Scientist: A glutamine flanked by two leucines sits in a loop at this site, with helices on either side. The target is the Type II secretion system protein GspE N-terminal domain-containing protein from Spirochaetota, possibly just one domain of it.

The target sequence is: MKKKPAASRIGETLVRIGAMTEAQVKEVLYIQREKYNFEKMFGEIALELQLVDQETIEKILSGAYASPPGSP

The starting antibody Fv is: VH: QVQLVQSGAEVKKPGSSVKVSCKASGGTDSTYAISWVRQAPGQGLEWMGWIRAFSDSTNYAQKFQGRVIITADESSNTAYMELNSLKSEDTAVYYCAKPVPRRDSDGRPISSRALDIWGQGTMVTVSS VL: DIVLTQTPLSLPVSLGDQASISCRSSQSLVDINGNNRLHWYLQKPGQSPKLLIYKASNRASGVPDRFSGSGSGTDFTLKISRVEAEDLGVYFCSQSTPSSPLTFGAGTKLELK

Computed backbone of the complex, before any changes:
């Protein structure tokens, strides 16, 4: 099984904590692929679209909402 | 400075359609959502829906679902709102509006989702 | 949909008065970080709405400090400490909860007695 990219794990966390919907995550991923060819980070795009605050992204990157051990 | 410039006033008959344009000028980012908001004479503001031009992603208020079509042409930086099956109750000023980037007191980017920039409005009158 | 109820609908004032406008939400507007997704707009006669306050208490650029917003959860207040002629018009609250349609209160008309 392939590992999920870090951008995909951030999206899953955002949905789990109620900060974004699954549809919004899919839209960010679409833009990341189609507009930026993966050269801009998921969190940067989500901020540009005004879907999340910087504080939320910072907390996720620092591990504040990390999944339990053994998660997929 | 970004500005939103809308098409001119229109007079329509019941049962017809109207298409209002909203052109962004002065440096724009098509990844932001453009919202459409209307205001009947002497009444409040009513959100109709939004579009993000790059992803062609739309969201419509339930009241207008099936009657409104919001589109965009990214190459011309123009969004459009089409309202079908017009009734006299659709007489209103129609605005387009969008957010701008914001930072908190520490300089960190924040999401407000507030509508910072508004077009001048387009009066649509529906009468027989 | 999230319903915003503004009171009063009409607020007669004299210049120099303090004015206070209430907005109540049918659902909590607080986000995971404790910020409130509630905004205030002023629409002067014959003009488009202009953003005054975002996220309950933050003044938009160029908004005088006589405007202040407060409240959390479901109850919000906009205050004007000393009303000036340029403050007359209709004030709207709005909410921007990510999973809900954007909605507005009915408006409060600030007008001279």

Colleague: Every structure and outcome here is a computed prediction, and none comes from an assay. H: and L: mark the antibody's heavy and light chains, each numbered sequentially, and unprefixed residues are the target's. Each round is compared with the reference, the best design so far.

Scientist: Would one expect H:Tyr32Asn + H:Ser55Arg, in CDR-H1 and CDR-H2, to bind less well than the starting design?

Colleague: Yes, weaker binding is predicted. The pair trades away an aromatic ring and adds a long positive side chain. Neither design has a reliable pose, so contacts can't explain the decline.

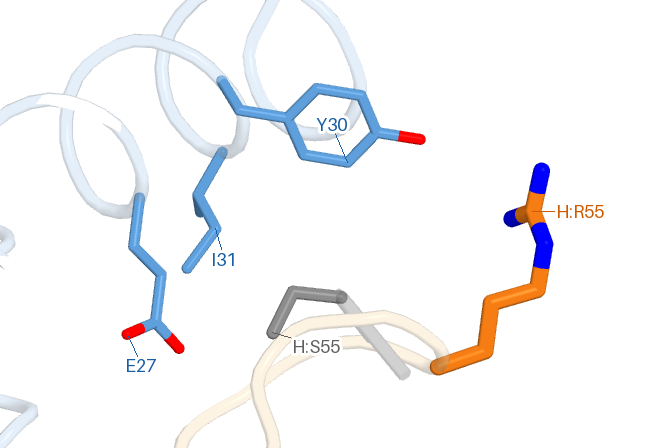
H:Ser55Arg near Glu27, Tyr30 and Ile31, with the old side chain gray, the new one orange and the target's residues blue. The close-ups each come from a single predicted structure, whose polar contacts are dashed; the text goes by what most predictions agree on, which may be fewer bonds.

Scientist: I'm curious whether H:Asp29Glu + L:Asn33Gly holds the target more firmly.

Colleague: No, less firmly, by prediction. An acid in CDR-H1 lengthens and CDR-L1 loses a side chain, but the pose remains too uncertain to blame either.

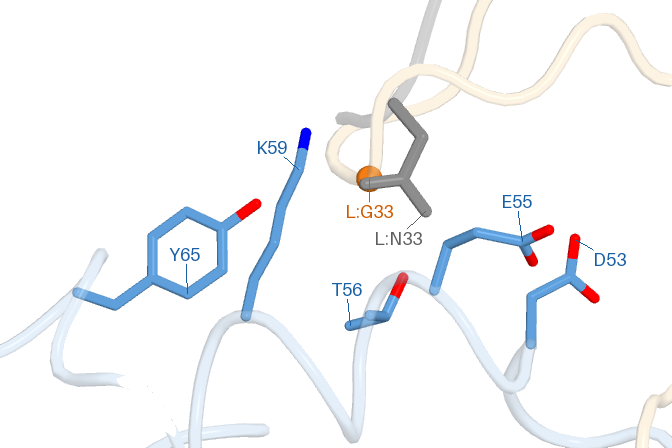
L:Asn33Gly with Asp53, Glu55, Thr56 and Lys59.

Scientist: Does binding survive H:Arg52Gln + H:Ser55Thr intact?

Colleague: No, it is predicted to weaken. CDR-H2 loses a positive charge and gains a methyl group, again with no trustworthy pose to interpret. The starting design remains the reference.

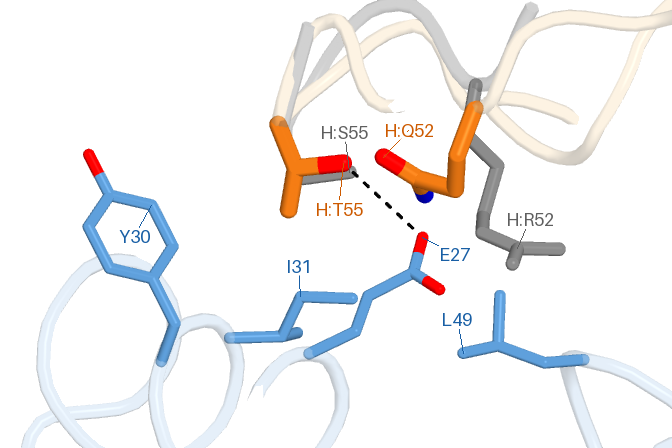
H:Arg52Gln + H:Ser55Thr with Glu27, Tyr30, Ile31 and Leu49.

Scientist: Does H:Pro109Gln, in CDR-H3, weaken or strengthen binding?

Colleague: It strengthens predicted binding, and a credible pose appears. H:Gln109 rests against Leu47, and its backbone hydrogen-bonds to both the backbone and side chain of Gln54. Proline has no backbone NH to donate and restricts a loop's shape, so replacing it plausibly lets CDR-H3 settle against the target. This variant becomes the reference.

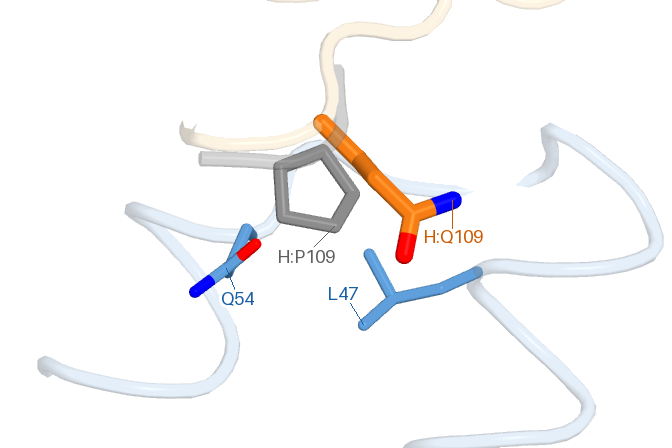
H:Pro109Gln with Leu47 and Gln54.

Scientist: Does H:Ser111Glu, further along that loop, leave binding unchanged?

Colleague: No, modelled binding goes down. The serine touches Gln50 and hydrogen-bonds to its backbone. Glutamate loses that bond, though it lies along Gln50, Leu51, Val52 and Asp53 and keeps the bond from its own backbone to Asp53. It also puts a negative charge beside Asp53, and that repulsion probably outweighs the extra contact.

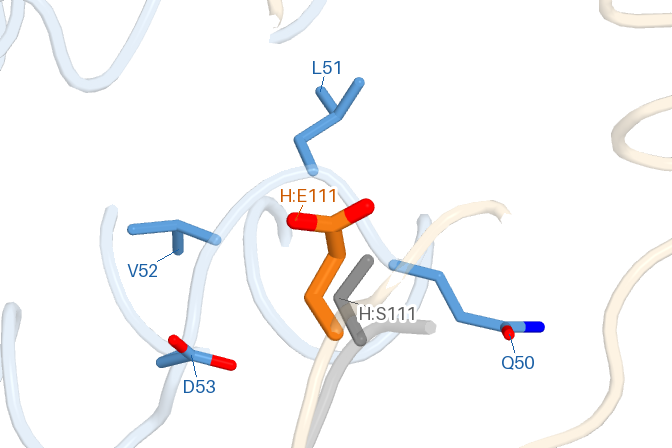
H:Ser111Glu with Gln50, Leu51, Val52 and Asp53.

Scientist: Is weaker binding predicted for H:Ile110Leu + H:Ser111Val?

Colleague: No, better binding is predicted. H:Leu110 only grazes Asp53, where the isoleucine made firm contact. H:Val111 gives up the serine's bond to Gln50, but nestles against Gln50 and Val52 and keeps its backbone bond to Asp53. Elsewhere, H:Thr31 and H:Gln109 gain bonds to the backbones of Glu48 and Leu47, and H:Arg108 meets Glu55. A compact, uncharged side chain seems to suit H:111, though neither swap can take sole credit. Both join the reference.

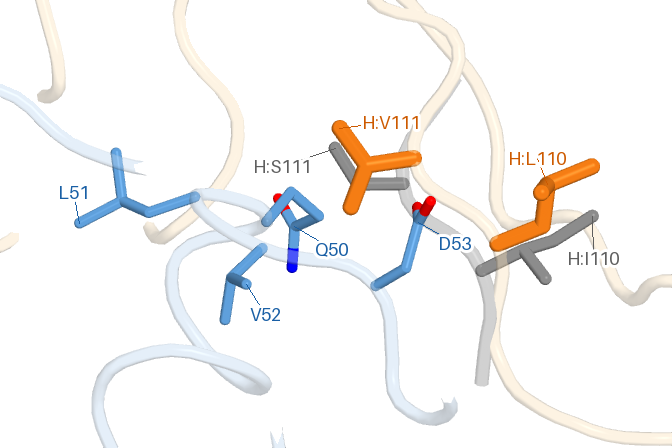
H:Ile110Leu + H:Ser111Val with Gln50, Leu51, Val52 and Asp53.

Scientist: I'd appreciate your insight on whether H:Arg52His gives a firmer hold.

Colleague: No, the predicted hold is far less firm. In the reference, H:Arg52 lies against Glu27 and Leu49, forming a salt bridge with the first and a hydrogen bond to the backbone of the second. Histidine is shorter and mostly neutral, so it probably can't do both jobs, and no dependable pose remains.

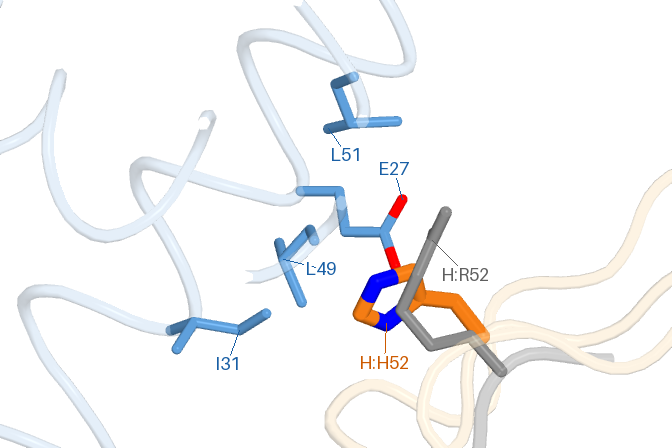
H:Arg52His with Glu27, Ile31, Leu49 and Leu51.

Scientist: Does binding come through H:Ser55Leu intact?

Colleague: No, it weakens sharply in the prediction, and the pose becomes uncertain. The serine fits against Glu27 and Ile31 and hydrogen-bonds to Glu27. Leucine might seem a good partner for Ile31, but it is bulkier and has no hydroxyl to offer the acid.

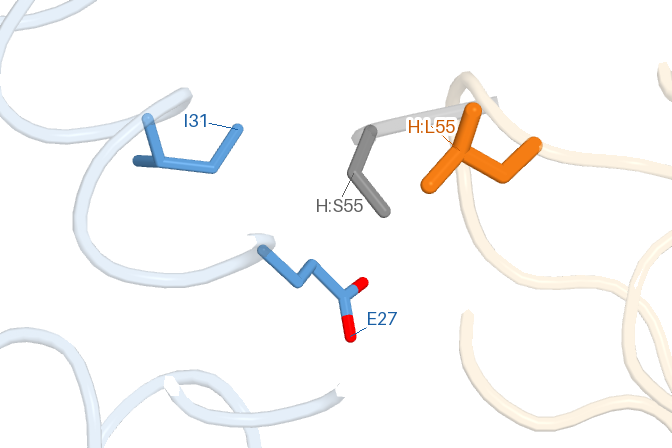
H:Ser55Leu with Glu27 and Ile31, the variant overlaid on the earlier design's pose.

Scientist: Does H:Arg108Asn + H:Arg113Tyr weaken or strengthen binding?

Colleague: It greatly weakens computed binding. H:Arg108 runs along Gln54 and Glu55 and forms a salt bridge with Glu58, while H:Arg113 hydrogen-bonds to the backbone of Leu51. The variant has no convincing pose. Removing two positive charges from CDR-H3 likely hurts against such an acidic surface, but their shares can't be separated.

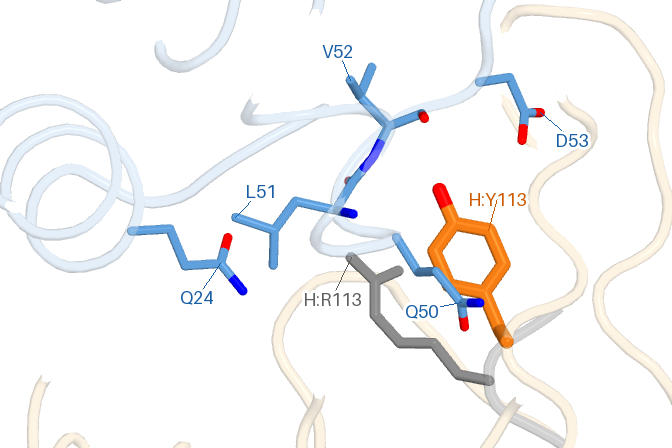
H:Arg113Tyr with Gln50, Leu51, Val52 and Asp53.

Scientist: Is binding unchanged by H:Ser55His?

Colleague: No, it is predicted to fall a long way. Histidine trades the serine's bond to Glu27 for one to Glu48, and touches Ile31, Tyr36 and Leu49 too. H:Ser57 picks up a bond to Glu27, but H:Arg52 no longer nestles against that residue, and CDR-H1 loses contacts with Leu49 and Gln50. The ring seems to find room at its neighbours' expense.

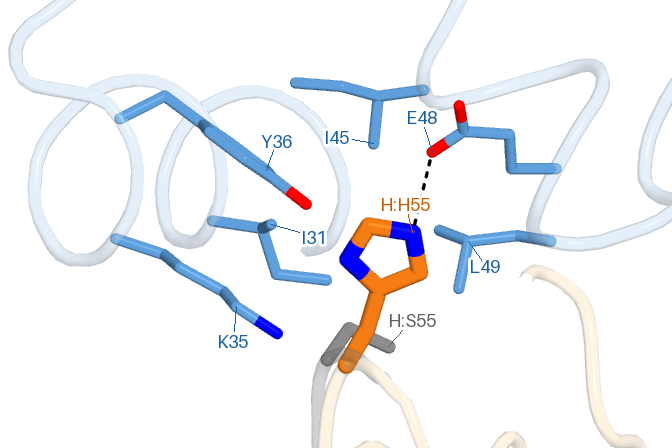
H:Ser55His with Ile31, Tyr36, Glu48 and Leu49, the old binder overlaid on the new pose.

Scientist: Would one expect H:Ser55Tyr to bind less well than the reference?

Colleague: Yes, much weaker binding is predicted. Tyrosine also bonds to Glu48 instead of Glu27, and rests on Ile31 and Leu49. H:Arg52 again loses its close fit with Glu27, and H:Thr31 loses both its Leu49 contact and its bond to the Glu48 backbone. With leucine and histidine also faring badly, the position seems to favor something as small as serine.

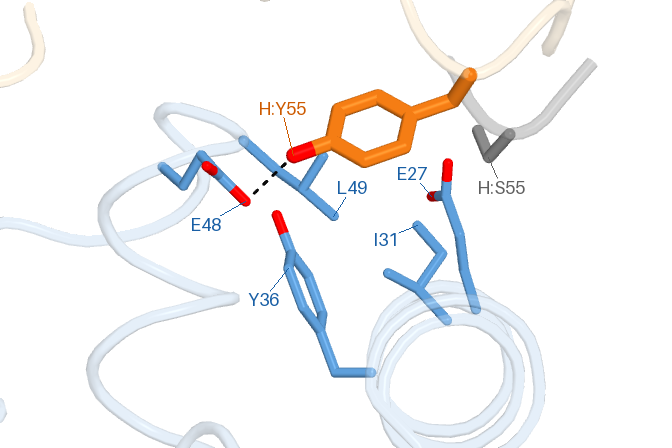
H:Ser55Tyr with Glu27, Ile31, Glu48 and Leu49.

Scientist: I wonder whether H:Ser57Asp, also in CDR-H2, leaves the target more firmly bound.

Colleague: No, far less firmly, according to the prediction. H:Ser57 sits against Glu27, so aspartate would bring one carboxylate up to another. Repulsion is the likely cause, though the variant has no reliable pose to confirm it.

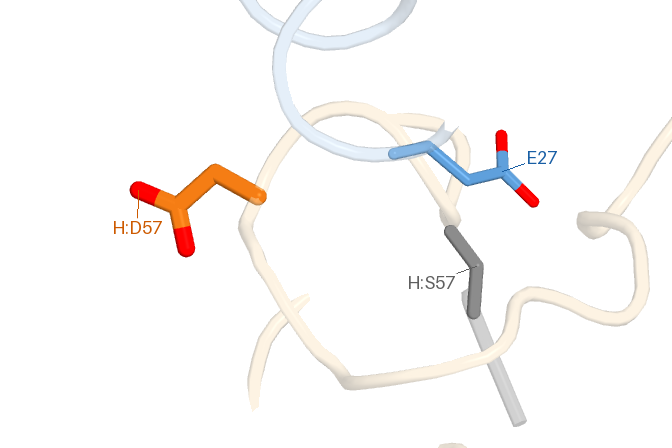
H:Ser57Asp with Glu27, the variant overlaid on the earlier design's pose.

Scientist: Does binding survive H:Arg52Val + H:Ser57Tyr intact?

Colleague: No, modelled binding weakens greatly. Valine still touches Leu49, but the arginine's salt bridge and hydrogen bond are gone. Tyrosine spreads over Glu27, Ile31 and Leu49, and H:Asp56 gains a salt bridge with Lys35, while H:Thr31 comes away from Glu48 and Leu49. The new contacts apparently don't replace the old, and the tyrosine's own effect is unknown.

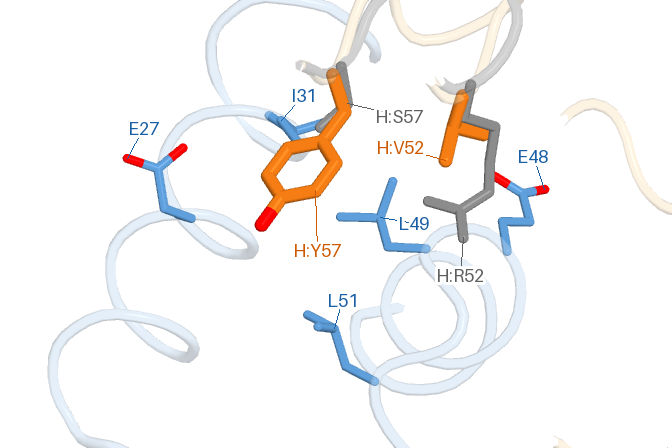
H:Arg52Val + H:Ser57Tyr with Glu27, Ile31 and Leu49, the old binder overlaid on the new pose.

Scientist: Does H:Thr31Tyr, in CDR-H1, strengthen or weaken binding?

Colleague: It weakens it, by prediction. Both side chains lie against Glu48 and Leu49. Tyrosine reaches out to hydrogen-bond with Lys35 and Tyr36, but forfeits the threonine's bond to the Glu48 backbone, and H:Tyr32 loses touch with Gln50. The short hydroxyl side chain may hold the loop in a better position.

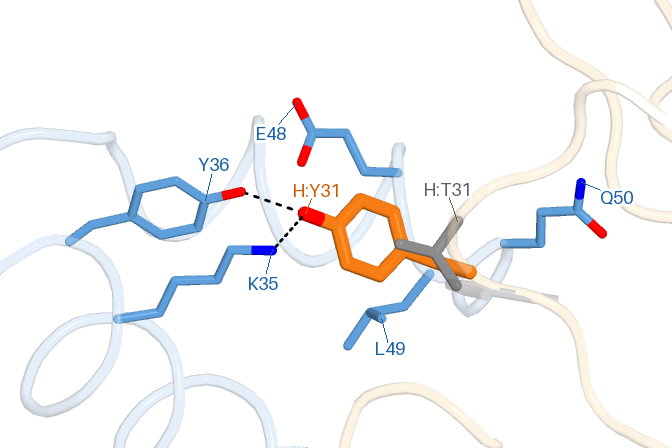
H:Thr31Tyr with Lys35, Tyr36, Glu48, Leu49 and Gln50.

Scientist: Does H:Gln109Thr leave binding unchanged?

Colleague: No, computed binding drops steeply. Threonine keeps the Leu47 contact and both backbone bonds to Gln54, but loses the glutamine's bond to the Leu47 backbone, presumably for lack of reach. H:Thr31 and H:Phe54 also lose hydrogen bonds, and H:Arg108 leaves Glu55. So the side chain seems to matter here, beyond simply not being proline.

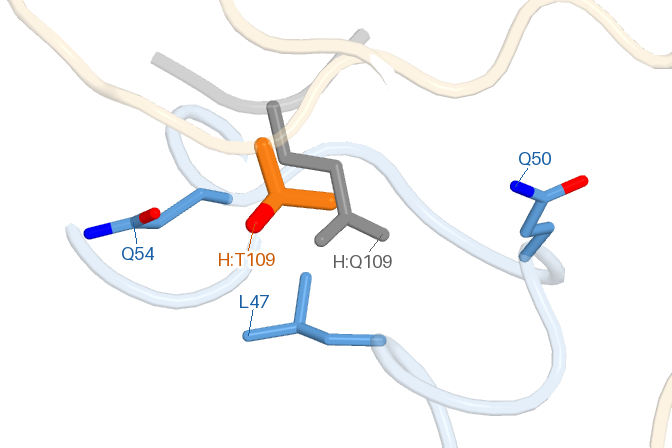
H:Gln109Thr with Leu47, Gln50 and Gln54.

Scientist: Would one expect poorer binding from H:Arg52Trp?

Colleague: Yes, far poorer binding is expected, with no credible pose. Tryptophan is large and can donate a hydrogen bond, but has no charge to pair with Glu27. Every replacement tried here, alone or paired, lacks arginine's firm positive charge and fares worse, which suggests that the salt bridge matters.

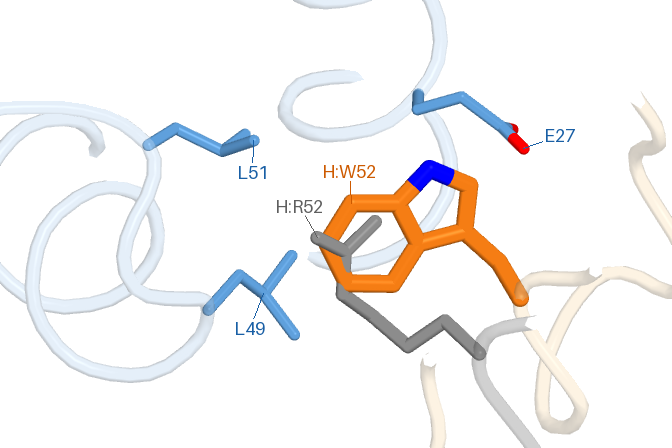
H:Arg52Trp with Glu27, Leu49 and Leu51.

Scientist: I'm curious whether H:Phe54Ile, in CDR-H2, binds the target more firmly.

Colleague: No, about as firmly, in the prediction. Phenylalanine covers Ile31, Lys35 and Leu49, and its backbone hydrogen-bonds to Lys35. Isoleucine keeps only the Ile31 contact, while H:Ser55 gains one with Tyr30. The contacts don't fully explain the tie, but a hydrophobic group on Ile31 may be enough. The reference keeps its phenylalanine.

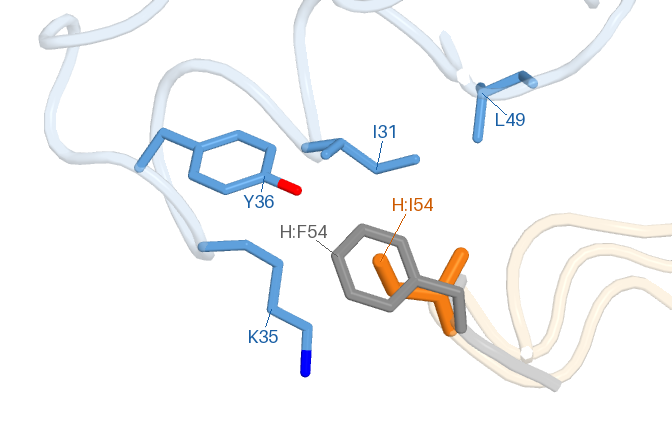
H:Phe54Ile with Ile31, Lys35, Tyr36 and Leu49.

Scientist: Does binding survive L:Asn33Leu + L:Ser99Gln intact?

Colleague: Yes, and it is predicted to improve. In CDR-L1, the asparagine touches Glu55 and hydrogen-bonds to Thr56 and Lys59. Leucine gives up those bonds and lies against Asp53, Glu55 and Lys59, perhaps using the nonpolar stems of their side chains. In CDR-L3, the serine hardly reaches Thr21, whereas the longer glutamine rests on it and hydrogen-bonds to the backbone of Gly18. Either swap could drive the gain, and both are kept.

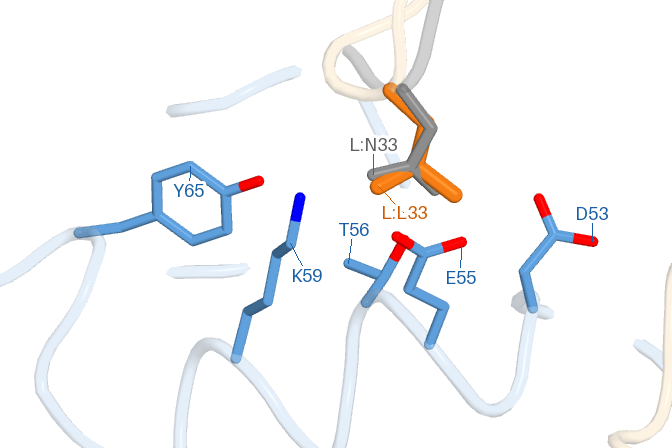
L:Asn33Leu with Asp53, Glu55, Thr56 and Lys59.

Scientist: Which design is best overall?

Colleague: That one, carrying H:Pro109Gln + H:Ile110Leu + H:Ser111Val + L:Asn33Leu + L:Ser99Gln. It is predicted to bind far better than the starting design, though confidence in its interface is only moderate.

Its sequence is: VH: QVQLVQSGAEVKKPGSSVKVSCKASGGTDSTYAISWVRQAPGQGLEWMGWIRAFSDSTNYAQKFQGRVIITADESSNTAYMELNSLKSEDTAVYYCAKPVPRRDSDGRQLVSRALDIWGQGTMVTVSS VL: DIVLTQTPLSLPVSLGDQASISCRSSQSLVDILGNNRLHWYLQKPGQSPKLLIYKASNRASGVPDRFSGSGSGTDFTLKISRVEAEDLGVYFCSQSTPQSPLTFGAGTKLELK

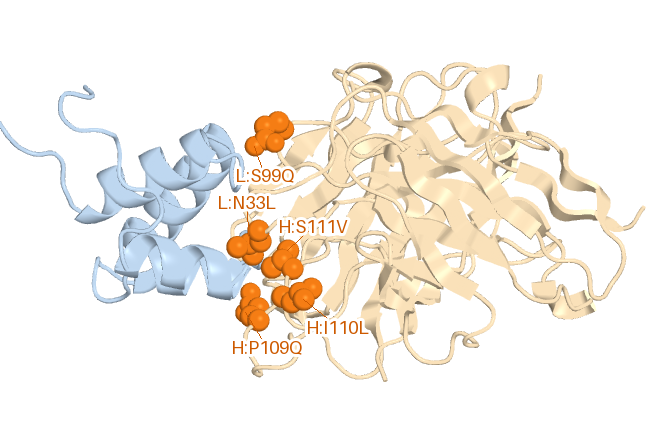
The whole final complex, with the target pale blue, the binder pale orange and the side chains that differ from the start as orange spheres.

Scientist: So what does this target want from a binder?

Colleague: The predictions favor positive charges facing its acids, and hydrogen bonds to its exposed backbone around Gln50. At Glu27, they favor arginine at H:52, with small serines at H:55 and H:57. Nearby, H:54 can be phenylalanine or isoleucine against Ile31, and threonine at H:31 suits the Glu48 backbone.

In CDR-H3, they favor glutamine at H:109, bridging Leu47 and Gln54, and a compact neutral residue such as valine at H:111. The arginines at H:108 and H:113, tested only together, are worth keeping: in the final model, the first pairs with Glu55 and Glu58 and the second bonds to the Leu51 backbone. On the light chain, leucine at L:33 and glutamine at L:99 are favored as a pair.

The predictions disfavor acids beside Glu27 or Asp53, bulky side chains at H:31 or H:55, proline or threonine at H:109, and any tested replacement for H:Arg52. Above all, they warn against gaining contacts at one position while displacing the residues around it.